The starting design was an 88-residue helical minibinder, modelled against an HTH MarR-type domain-containing protein from Sphingomonas.

Target sequence: MKMEIEPTGELWNSVSRGSNLNIHAQTLAYARKKYALRRRRSVILSEVADLFHDPAWDILLDLFIAAETNAQISVTSACIASGVPSTTALRTLATMEKRGILKGQSDRDDARRRFVSLSDTMREKMRTLLIPR

Starting design: GRITRRELERIAREVIRELLNDPVFDGMNEEEWREEAEQLARYGFDFVRNLGLEEGLSDEDIDAALAVAQREFEIQLRRLERRLRRRQ

Predicted starting complex, target first:
Amino acid sequence: MKMEIEPTGELWNSVSRGSNLNIHAQTLAYARKKYALRRRRSVILSEVADLFHDPAWDILLDLFIAAETNAQISVTSACIASGVPSTTALRTLATMEKRGILKGQSDRDDARRRFVSLSDTMREKMRTLLIPR
Amino acid sequence: GRITRRELERIAREVIRELLNDPVFDGMNEEEWREEAEQLARYGFDFVRNLGLEEGLSDEDIDAALAVAQREFEIQLRRLERRLRRRQ
């Protein structure tokens, strides 16, 4: 049996890693900009702020940023991120889990604390959506 | 800020009651509405648990509020079942 030695890939590895890291950093920065705009919108356009709500998008955006930064989002925090009343937010989370968009899990440090995170498939879809074009 | 055990118990009861008192169930078949009610209740329990932890309540106080939530779930599940039978 012959071992295949990977090609010397300093250049292609460097370009591939640099391009990949650059696009991931740009995507996260774009996601953070969208998050910041959402927050500023409610302050600056206060007269119509209560008319702006898309709880599924607000939850997806928060969960994506958390996934890319290796942070955990509690059920309570996700409800706050949605911008709607708690029970409406809870129904949205339950629907998203039933559709395989997100999953619940226990905290790594405290098994009683419950968190929600994007499924791997939805994380990749969000990354594709948020790539700057 | 901080909430007391009594306030968490009230929140637990209200969250479960509101989640199960929803017109969304009216269009569901027998198997669907039970599964939906159980899933919503689990999210309600998680919300109460996480809120209690974030507010610094003791494990005993949080468990008491979760017991209130469980009791309310049982009450509301029976009410929901009766409501859906009237529509048949």

The binder's second helix supplied most of the interface. At its center, Tyr43 and Phe47 lay on a largely nonpolar patch that included the target's Val75, Cys79, Leu90, Leu93 and Ala94. Glu18 and Leu19 of the first helix met the target's Thr87, while acidic binder residues paired with the target's Arg91, Lys98, Arg112 and Arg114.

All structures and outcomes here were computed, not measured, with the effect of each swap inferred from the predicted interface.

## Design 1: position 39

With glutamate in place of Gln39, the binder was predicted to underperform the starting design. The glutamine had rested on the target's Ala94 and hydrogen-bonded to its backbone, whereas glutamate only grazed Ala94 and Lys98. A carboxylate cannot donate a hydrogen bond and is costly to bury, which may explain its retreat. The swap was dropped.

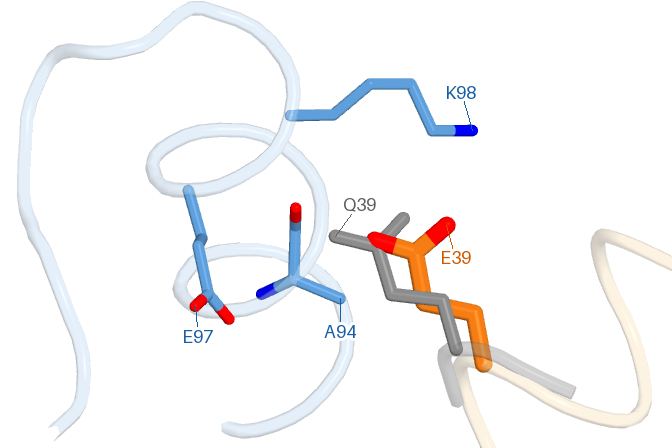
Glutamate in place of Gln39 near the target's Ala94, Glu97 and Lys98, with the old side chain gray, the new one orange and target residues blue. The close-ups each come from a single predicted structure, whose polar contacts are dashed; some don't hold up in repeat predictions, and the text doesn't count them.

## Design 2: position 47

Introducing tyrosine in place of Phe47 gave tighter predicted binding. The ring still lay against the target's Thr76, Cys79, Ser86 and Leu90, and the binder's Glu54 gained a hydrogen bond to Thr76. A hydroxyl plausibly suited this partly polar site, although it showed no hydrogen bond of its own in this model. Tyr47 was carried forward.

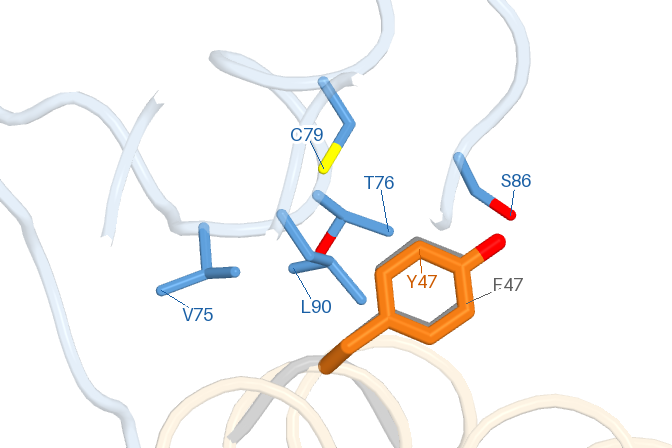
Tyrosine in place of Phe47, with the target's Thr76, Cys79, Ser86 and Leu90.

## Design 3: positions 43 and 51

The binder was modified with histidine in place of Tyr43 and threonine in place of Leu51, and its predicted affinity fell sharply. Histidine kept the hydrogen bond to the target's Glu97 but no longer reached Leu90 or Leu93. Position 51 hardly met the target in either form. The smaller ring was the likelier cause, though the swaps were not separated, and neither was kept.

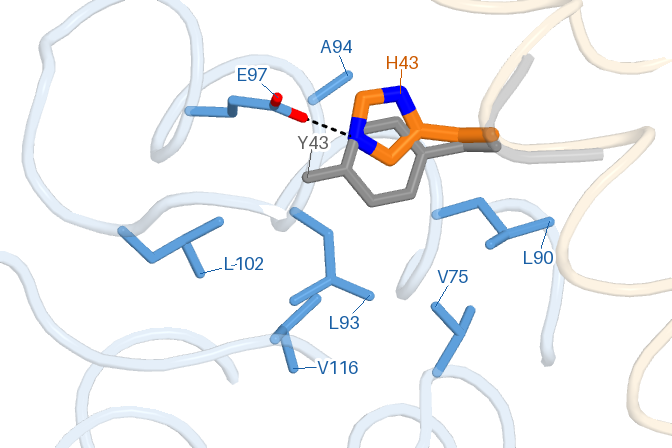
Histidine in place of Tyr43, with the target's Leu90, Leu93, Ala94 and Glu97.

## Design 4: position 22

For glycine in place of Asp22, predicted binding was flat. This loop aspartate had formed a salt bridge with the target's Arg91, and glycine made no lasting contact. The bridge apparently contributed little, as is common for ion pairs that compete with water. Asp22 stayed.

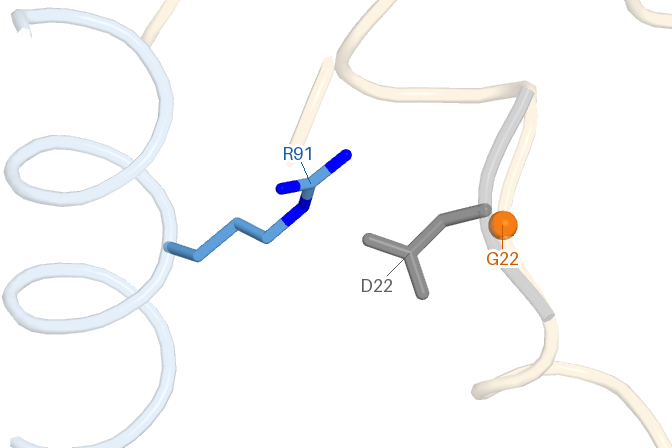
Glycine in place of Asp22, beside the target's Arg91.

## Design 5: position 43

Lysine in place of Tyr43 was predicted to underperform the best design so far. It formed a salt bridge with the target's Glu97 and still touched Leu90 and Ala94, but lost Leu93. Charge pairing on a slender, flexible chain seemed a poor exchange for a broad ring, and tyrosine was retained.

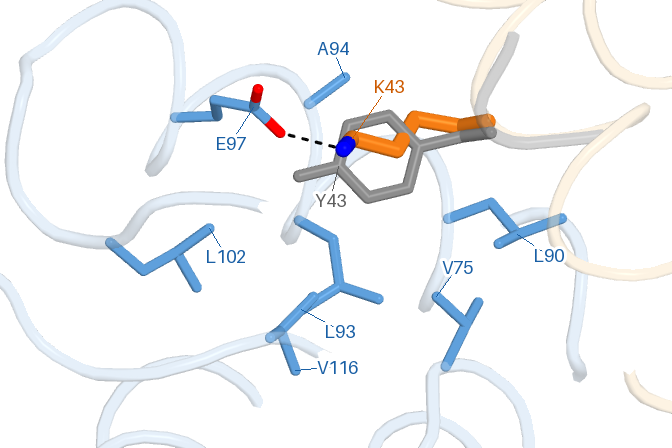
Lysine in place of Tyr43, with the target's Leu90, Leu93, Ala94 and Glu97.

## Design 6: position 18

Introducing aspartate in place of Glu18 left predicted binding steady. The shorter acid still touched and hydrogen-bonded to the target's Thr87, and the backbone hydrogen bond with Arg91 persisted. Either length appeared to serve, so Glu18 remained.

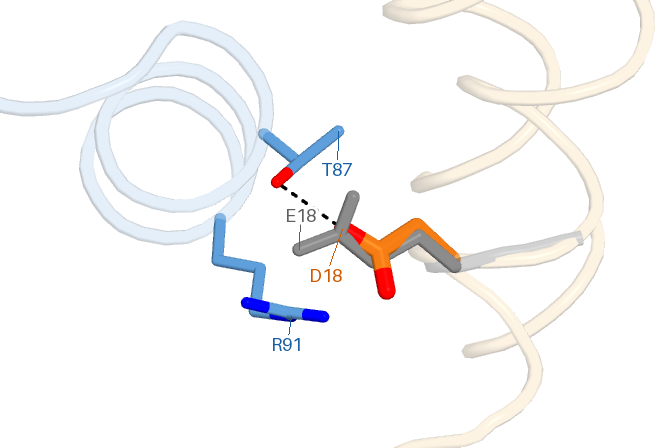
Aspartate in place of Glu18, with the target's Thr87 and Arg91.

## Design 7: position 39

With leucine in place of Gln39, predicted affinity rose. Leucine gave up the hydrogen bond to the target's backbone but stayed against Ala94, whose methyl group is a natural partner for an aliphatic side chain. Elsewhere, the binder's Arg42 gained a salt bridge with the target's Glu97, and Tyr47 a hydrogen bond to the target's Ser86. The benefit may therefore have come partly from a better seating of the whole helix. Leu39 was carried forward.

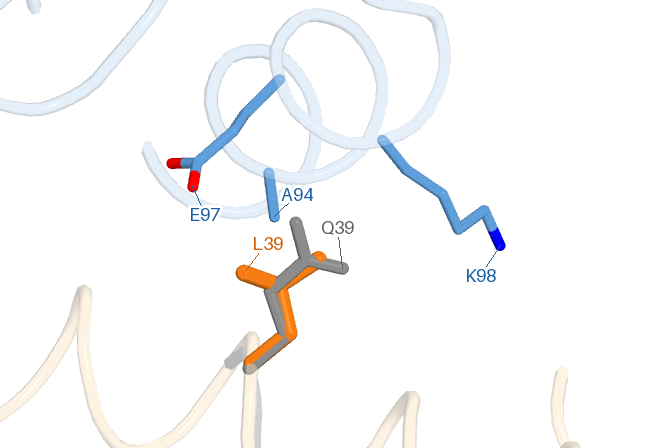
Leucine in place of Gln39, with the target's Ala94, Glu97 and Lys98.

## Design 8: positions 25 and 36

For proline in place of Phe25 and phenylalanine in place of Glu36, predicted binding was up. Phe36 traded a salt bridge with the target's Lys98 for packing against Lys98 and Ala94; the hydrocarbon stem of a lysine can support a ring. The binder's Leu39 and Leu40 also extended their contacts in this region. Position 25 had no stable contact before or after, but proline may have stiffened its loop, so the credit could not be assigned. Both swaps were kept.

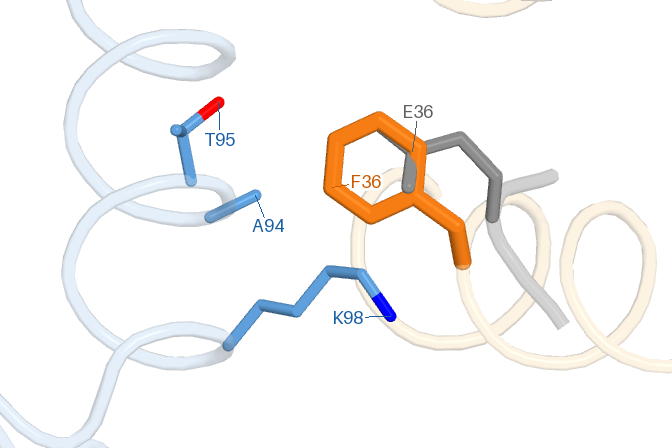
Phenylalanine in place of Glu36, with the target's Ala94, Thr95 and Lys98.

## Design 9: positions 19 and 42

Phenylalanine in place of Leu19, together with tyrosine in place of Arg42, was predicted to underperform the best design so far by a wide margin. Leu19 had fitted against the target's Thr87, Leu90 and Arg91, and Arg42 had paired with Glu97. The new binder could not be placed reliably on the target, leaving no contacts to explain the result. Both swaps were dropped.

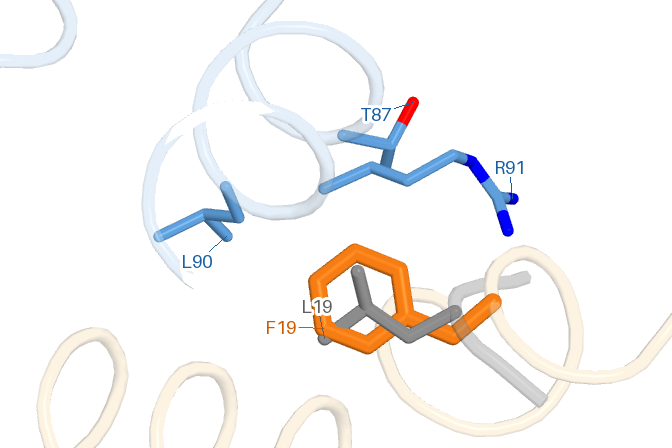
Phenylalanine in place of Leu19, with the target's Thr87, Leu90 and Arg91.

## Design 10: positions 19 and 54

Introducing serine in place of Leu19 and lysine in place of Glu54 gave much looser predicted binding. Serine lost the leucine's packing and made only a backbone hydrogen bond with the target's Arg91. Lysine abandoned the hydrogen bond to the target's Thr76 and brought positive charge toward an arginine-rich surface. Either change could have been costly, and neither was kept.

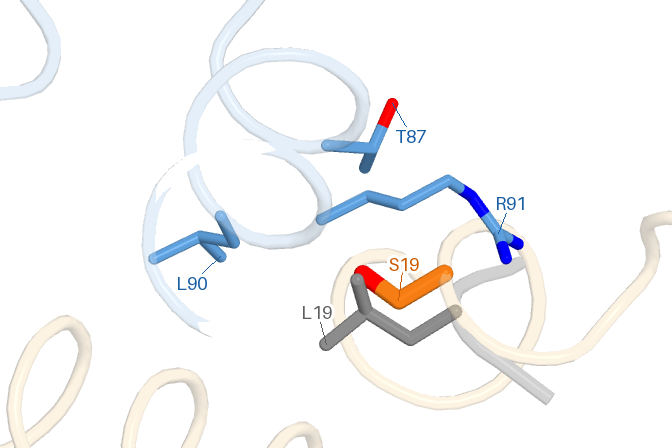
Serine in place of Leu19, with the target's Thr87, Leu90 and Arg91.

## Design 11: position 39

With tyrosine in place of Leu39, predicted affinity fell steeply. Tyrosine touched the same target residues, Ala94, Glu97 and Lys98, and the binder's Glu35 even gained a salt bridge with Lys98, although Asn50 slipped off the target's Thr76. These contacts did not explain so large a loss; the bulky ring may have disturbed the seating of the helix. Leu39 stayed.

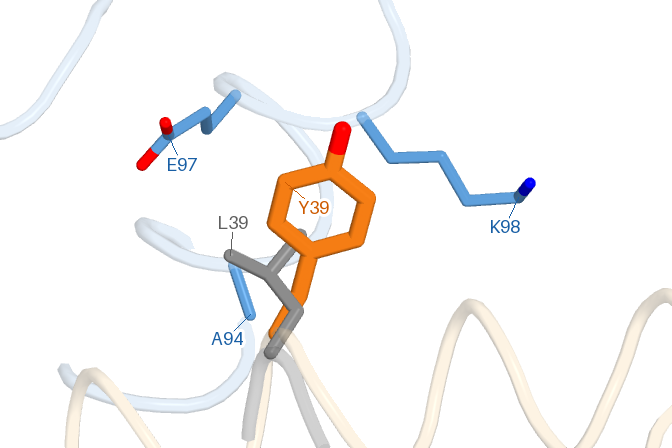
Tyrosine in place of Leu39, with the target's Ala94, Glu97 and Lys98.

## Design 12: position 39

For phenylalanine in place of Leu39, predicted binding was far down. The ring touched only the target's Lys98, and farther along the helix Asn50 lost its packing on the target's Thr76 and Arg114. Since both aromatics fared badly, the hydroxyl was unlikely to be the problem, and size or shape seemed more important. Leucine was again retained.

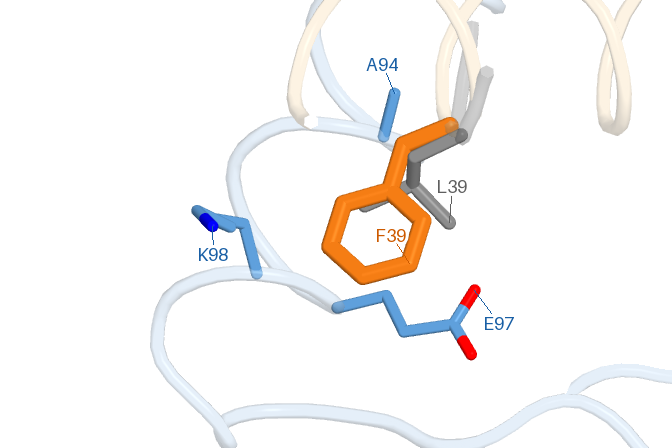
Phenylalanine in place of Leu39, with the target's Ala94, Glu97 and Lys98.

## Design 13: position 43

Glutamate in place of Tyr43 was predicted to fall far short of the best design so far. Tyrosine had spanned the target's Val75, Leu90, Leu93, Ala94 and Val116 while hydrogen-bonding to Glu97. Glutamate packed only on Ala94 and set its negative charge near Glu97. Lost burial and repulsion probably acted together, and the swap was discarded.

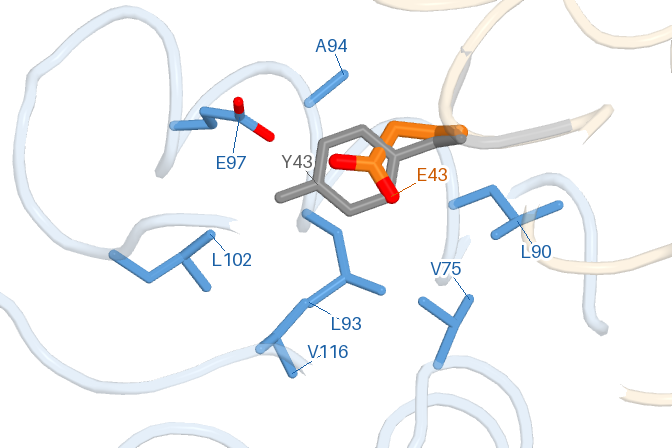
Glutamate in place of Tyr43, with the target's Val75, Leu93, Ala94, Glu97 and Val116.

## Design 14: position 47

Introducing valine in place of Tyr47 loosened predicted binding greatly. Valine touched the target's Pro85 and Leu90 but lost Thr76, Cys79 and Ser86, including the hydrogen bond. It was probably too short to fill the site, and its branching also suits a helix poorly. Tyr47 remained.

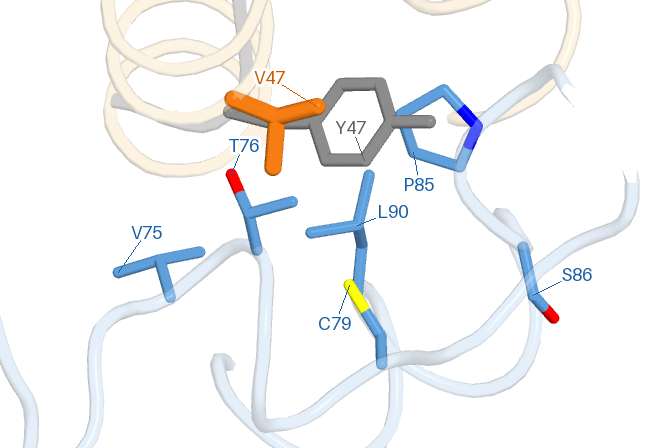
Valine in place of Tyr47, with the target's Thr76, Cys79, Pro85, Ser86 and Leu90.

## Design 15: positions 39 and 42

The binder was modified with asparagine in place of Leu39 and methionine in place of Arg42, and its predicted affinity dropped sharply. Asparagine hydrogen-bonded to the target's Glu97 but lost the leucine's packing. Methionine could not keep the salt bridge to Glu97 and merely brushed the target's Arg114. One hydrogen bond apparently could not offset the combined losses, and both swaps were dropped.

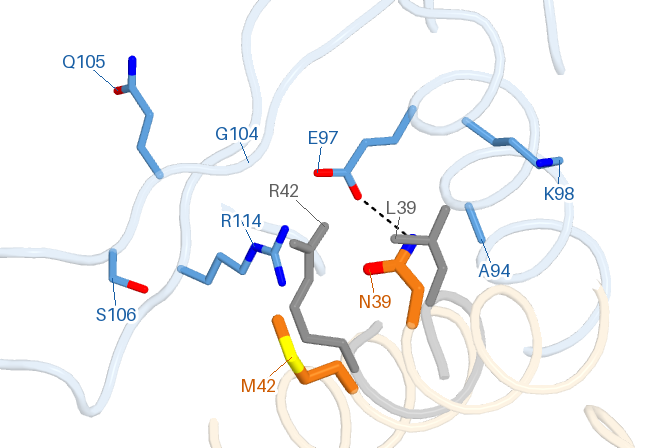
Asparagine in place of Leu39 and methionine in place of Arg42, with the target's Ala94, Glu97, Lys98 and Arg114.

## Design 16: positions 36 and 49

For asparagine in place of Phe36 and tyrosine in place of Arg49, predicted binding was down. Tyr49 removed a like-charge approach to the target's Arg114, packed along the neighboring loop and hydrogen-bonded to its Asp110. However, Asn36 left the target's Ala94 and scarcely reached Lys98, and the binder's Asn50 lost its hydrogen bond to the backbone of Arg114. These losses may have outweighed the gains, though neither swap was tested alone. Neither was kept.

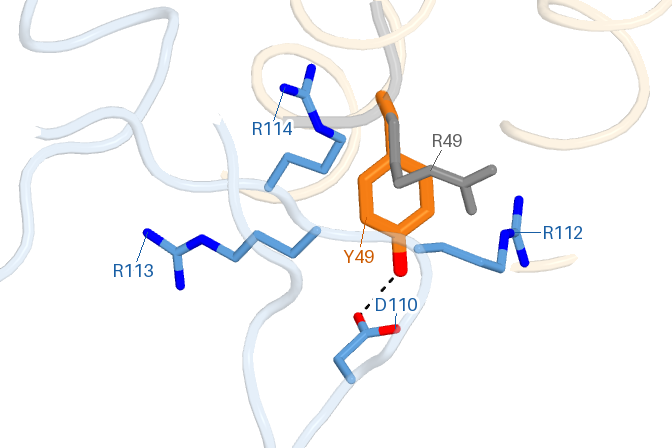
Tyrosine in place of Arg49, with the target's Asp110, Arg112, Arg113 and Arg114.

## Design 17: position 42

Leucine in place of Arg42 was predicted to underperform the best design so far severely. The salt bridge with the target's Glu97 vanished, leucine found almost nothing to touch, and the binder's Tyr47 came away from the target's Thr76 and Cys79. Tested alone, this swap suggested that Arg42 helped hold the helix in position, so the arginine stayed.

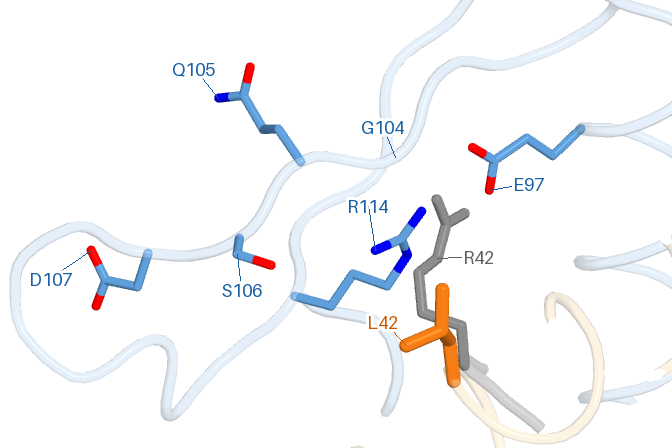
Leucine in place of Arg42, with the target's Glu97, Gln105 and Arg114.

## Design 18: positions 22 and 43

Introducing glutamate in place of Asp22 and tryptophan in place of Tyr43 left predicted binding about level. Glu22 touched the target's Arg91 without a salt bridge. Tryptophan kept a hydrogen bond to the target's Glu97 and lost Leu90, but reached Leu102, Lys103 and Gly104. The site seemed to accept a larger ring bearing a donor, yet the pair offered no clear gain and was not adopted.

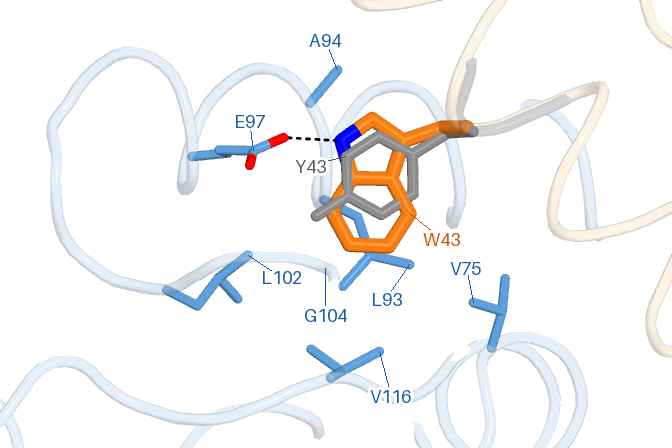
Tryptophan in place of Tyr43, with the target's Val75, Leu93, Glu97, Leu102 and Gly104.

## Design 19: positions 43 and 47

With phenylalanine in place of Tyr43 and leucine in place of Tyr47, predicted affinity fell far. Phe43 kept most of its packing but lost the target's Leu90 and the hydrogen bond to Glu97. Leu47 still touched the target's Thr76 and Leu90 but lost Cys79 and Ser86. Both central residues had given up packing and a hydrogen bond, so neither could be singled out. The tyrosines were retained.

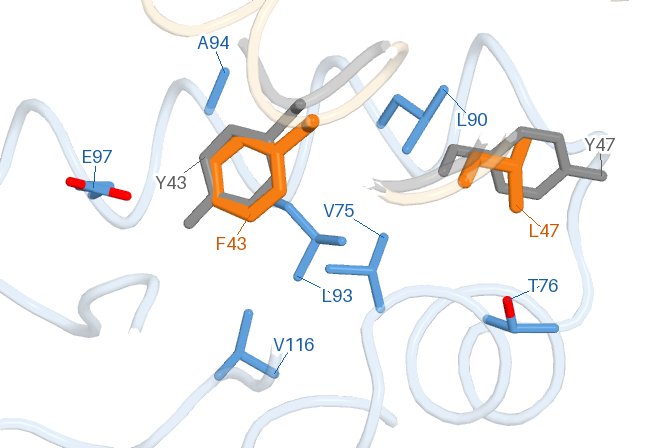
Phenylalanine in place of Tyr43 and leucine in place of Tyr47, with the target's Val75, Thr76, Leu90, Leu93 and Glu97.

## The final design

The best overall was design 8, which carried Pro25, Phe36, Leu39 and Tyr47. Its interface was modelled with confidence, and it was predicted to bind far better than the starting design.

Final sequence: GRITRRELERIAREVIRELLNDPVPDGMNEEEWREFAELLARYGFDYVRNLGLEEGLSDEDIDAALAVAQREFEIQLRRLERRLRRRQ

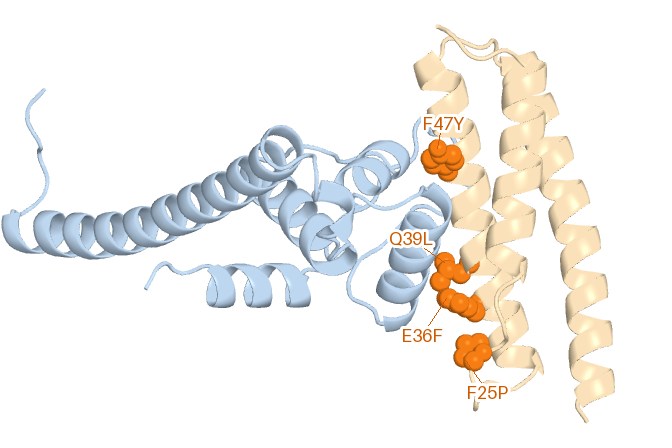
The final complex, with the target pale blue, the binder pale orange and side chains that differ from the start as orange spheres.

## What the target wanted

The predictions favored a helix anchored by aromatic residues at binder positions 43 and 47. Position 43 suited a large ring that covered the target's nonpolar patch around Leu93 and donated a hydrogen bond to Glu97: tyrosine, or perhaps tryptophan. Position 47 favored tyrosine, lying across the target's Thr76, Cys79 and Leu90 and reaching Ser86.

Beside these anchors, the models preferred leucine at position 39 against the target's Ala94, and arginine at position 42 to pair with Glu97. Phenylalanine at 36, leucine at 19 and glutamate at 54 also appeared worth keeping, although each was changed only alongside another swap. Position 18 accepted either acid, and the salt bridge at position 22 seemed dispensable.

The predictions disfavored small or charged replacements for the anchors, aromatic or acidic residues at position 39, and loss of the positive charge at position 42. A new salt bridge or hydrogen bond did not appear to make up for lost packing at the center of the interface.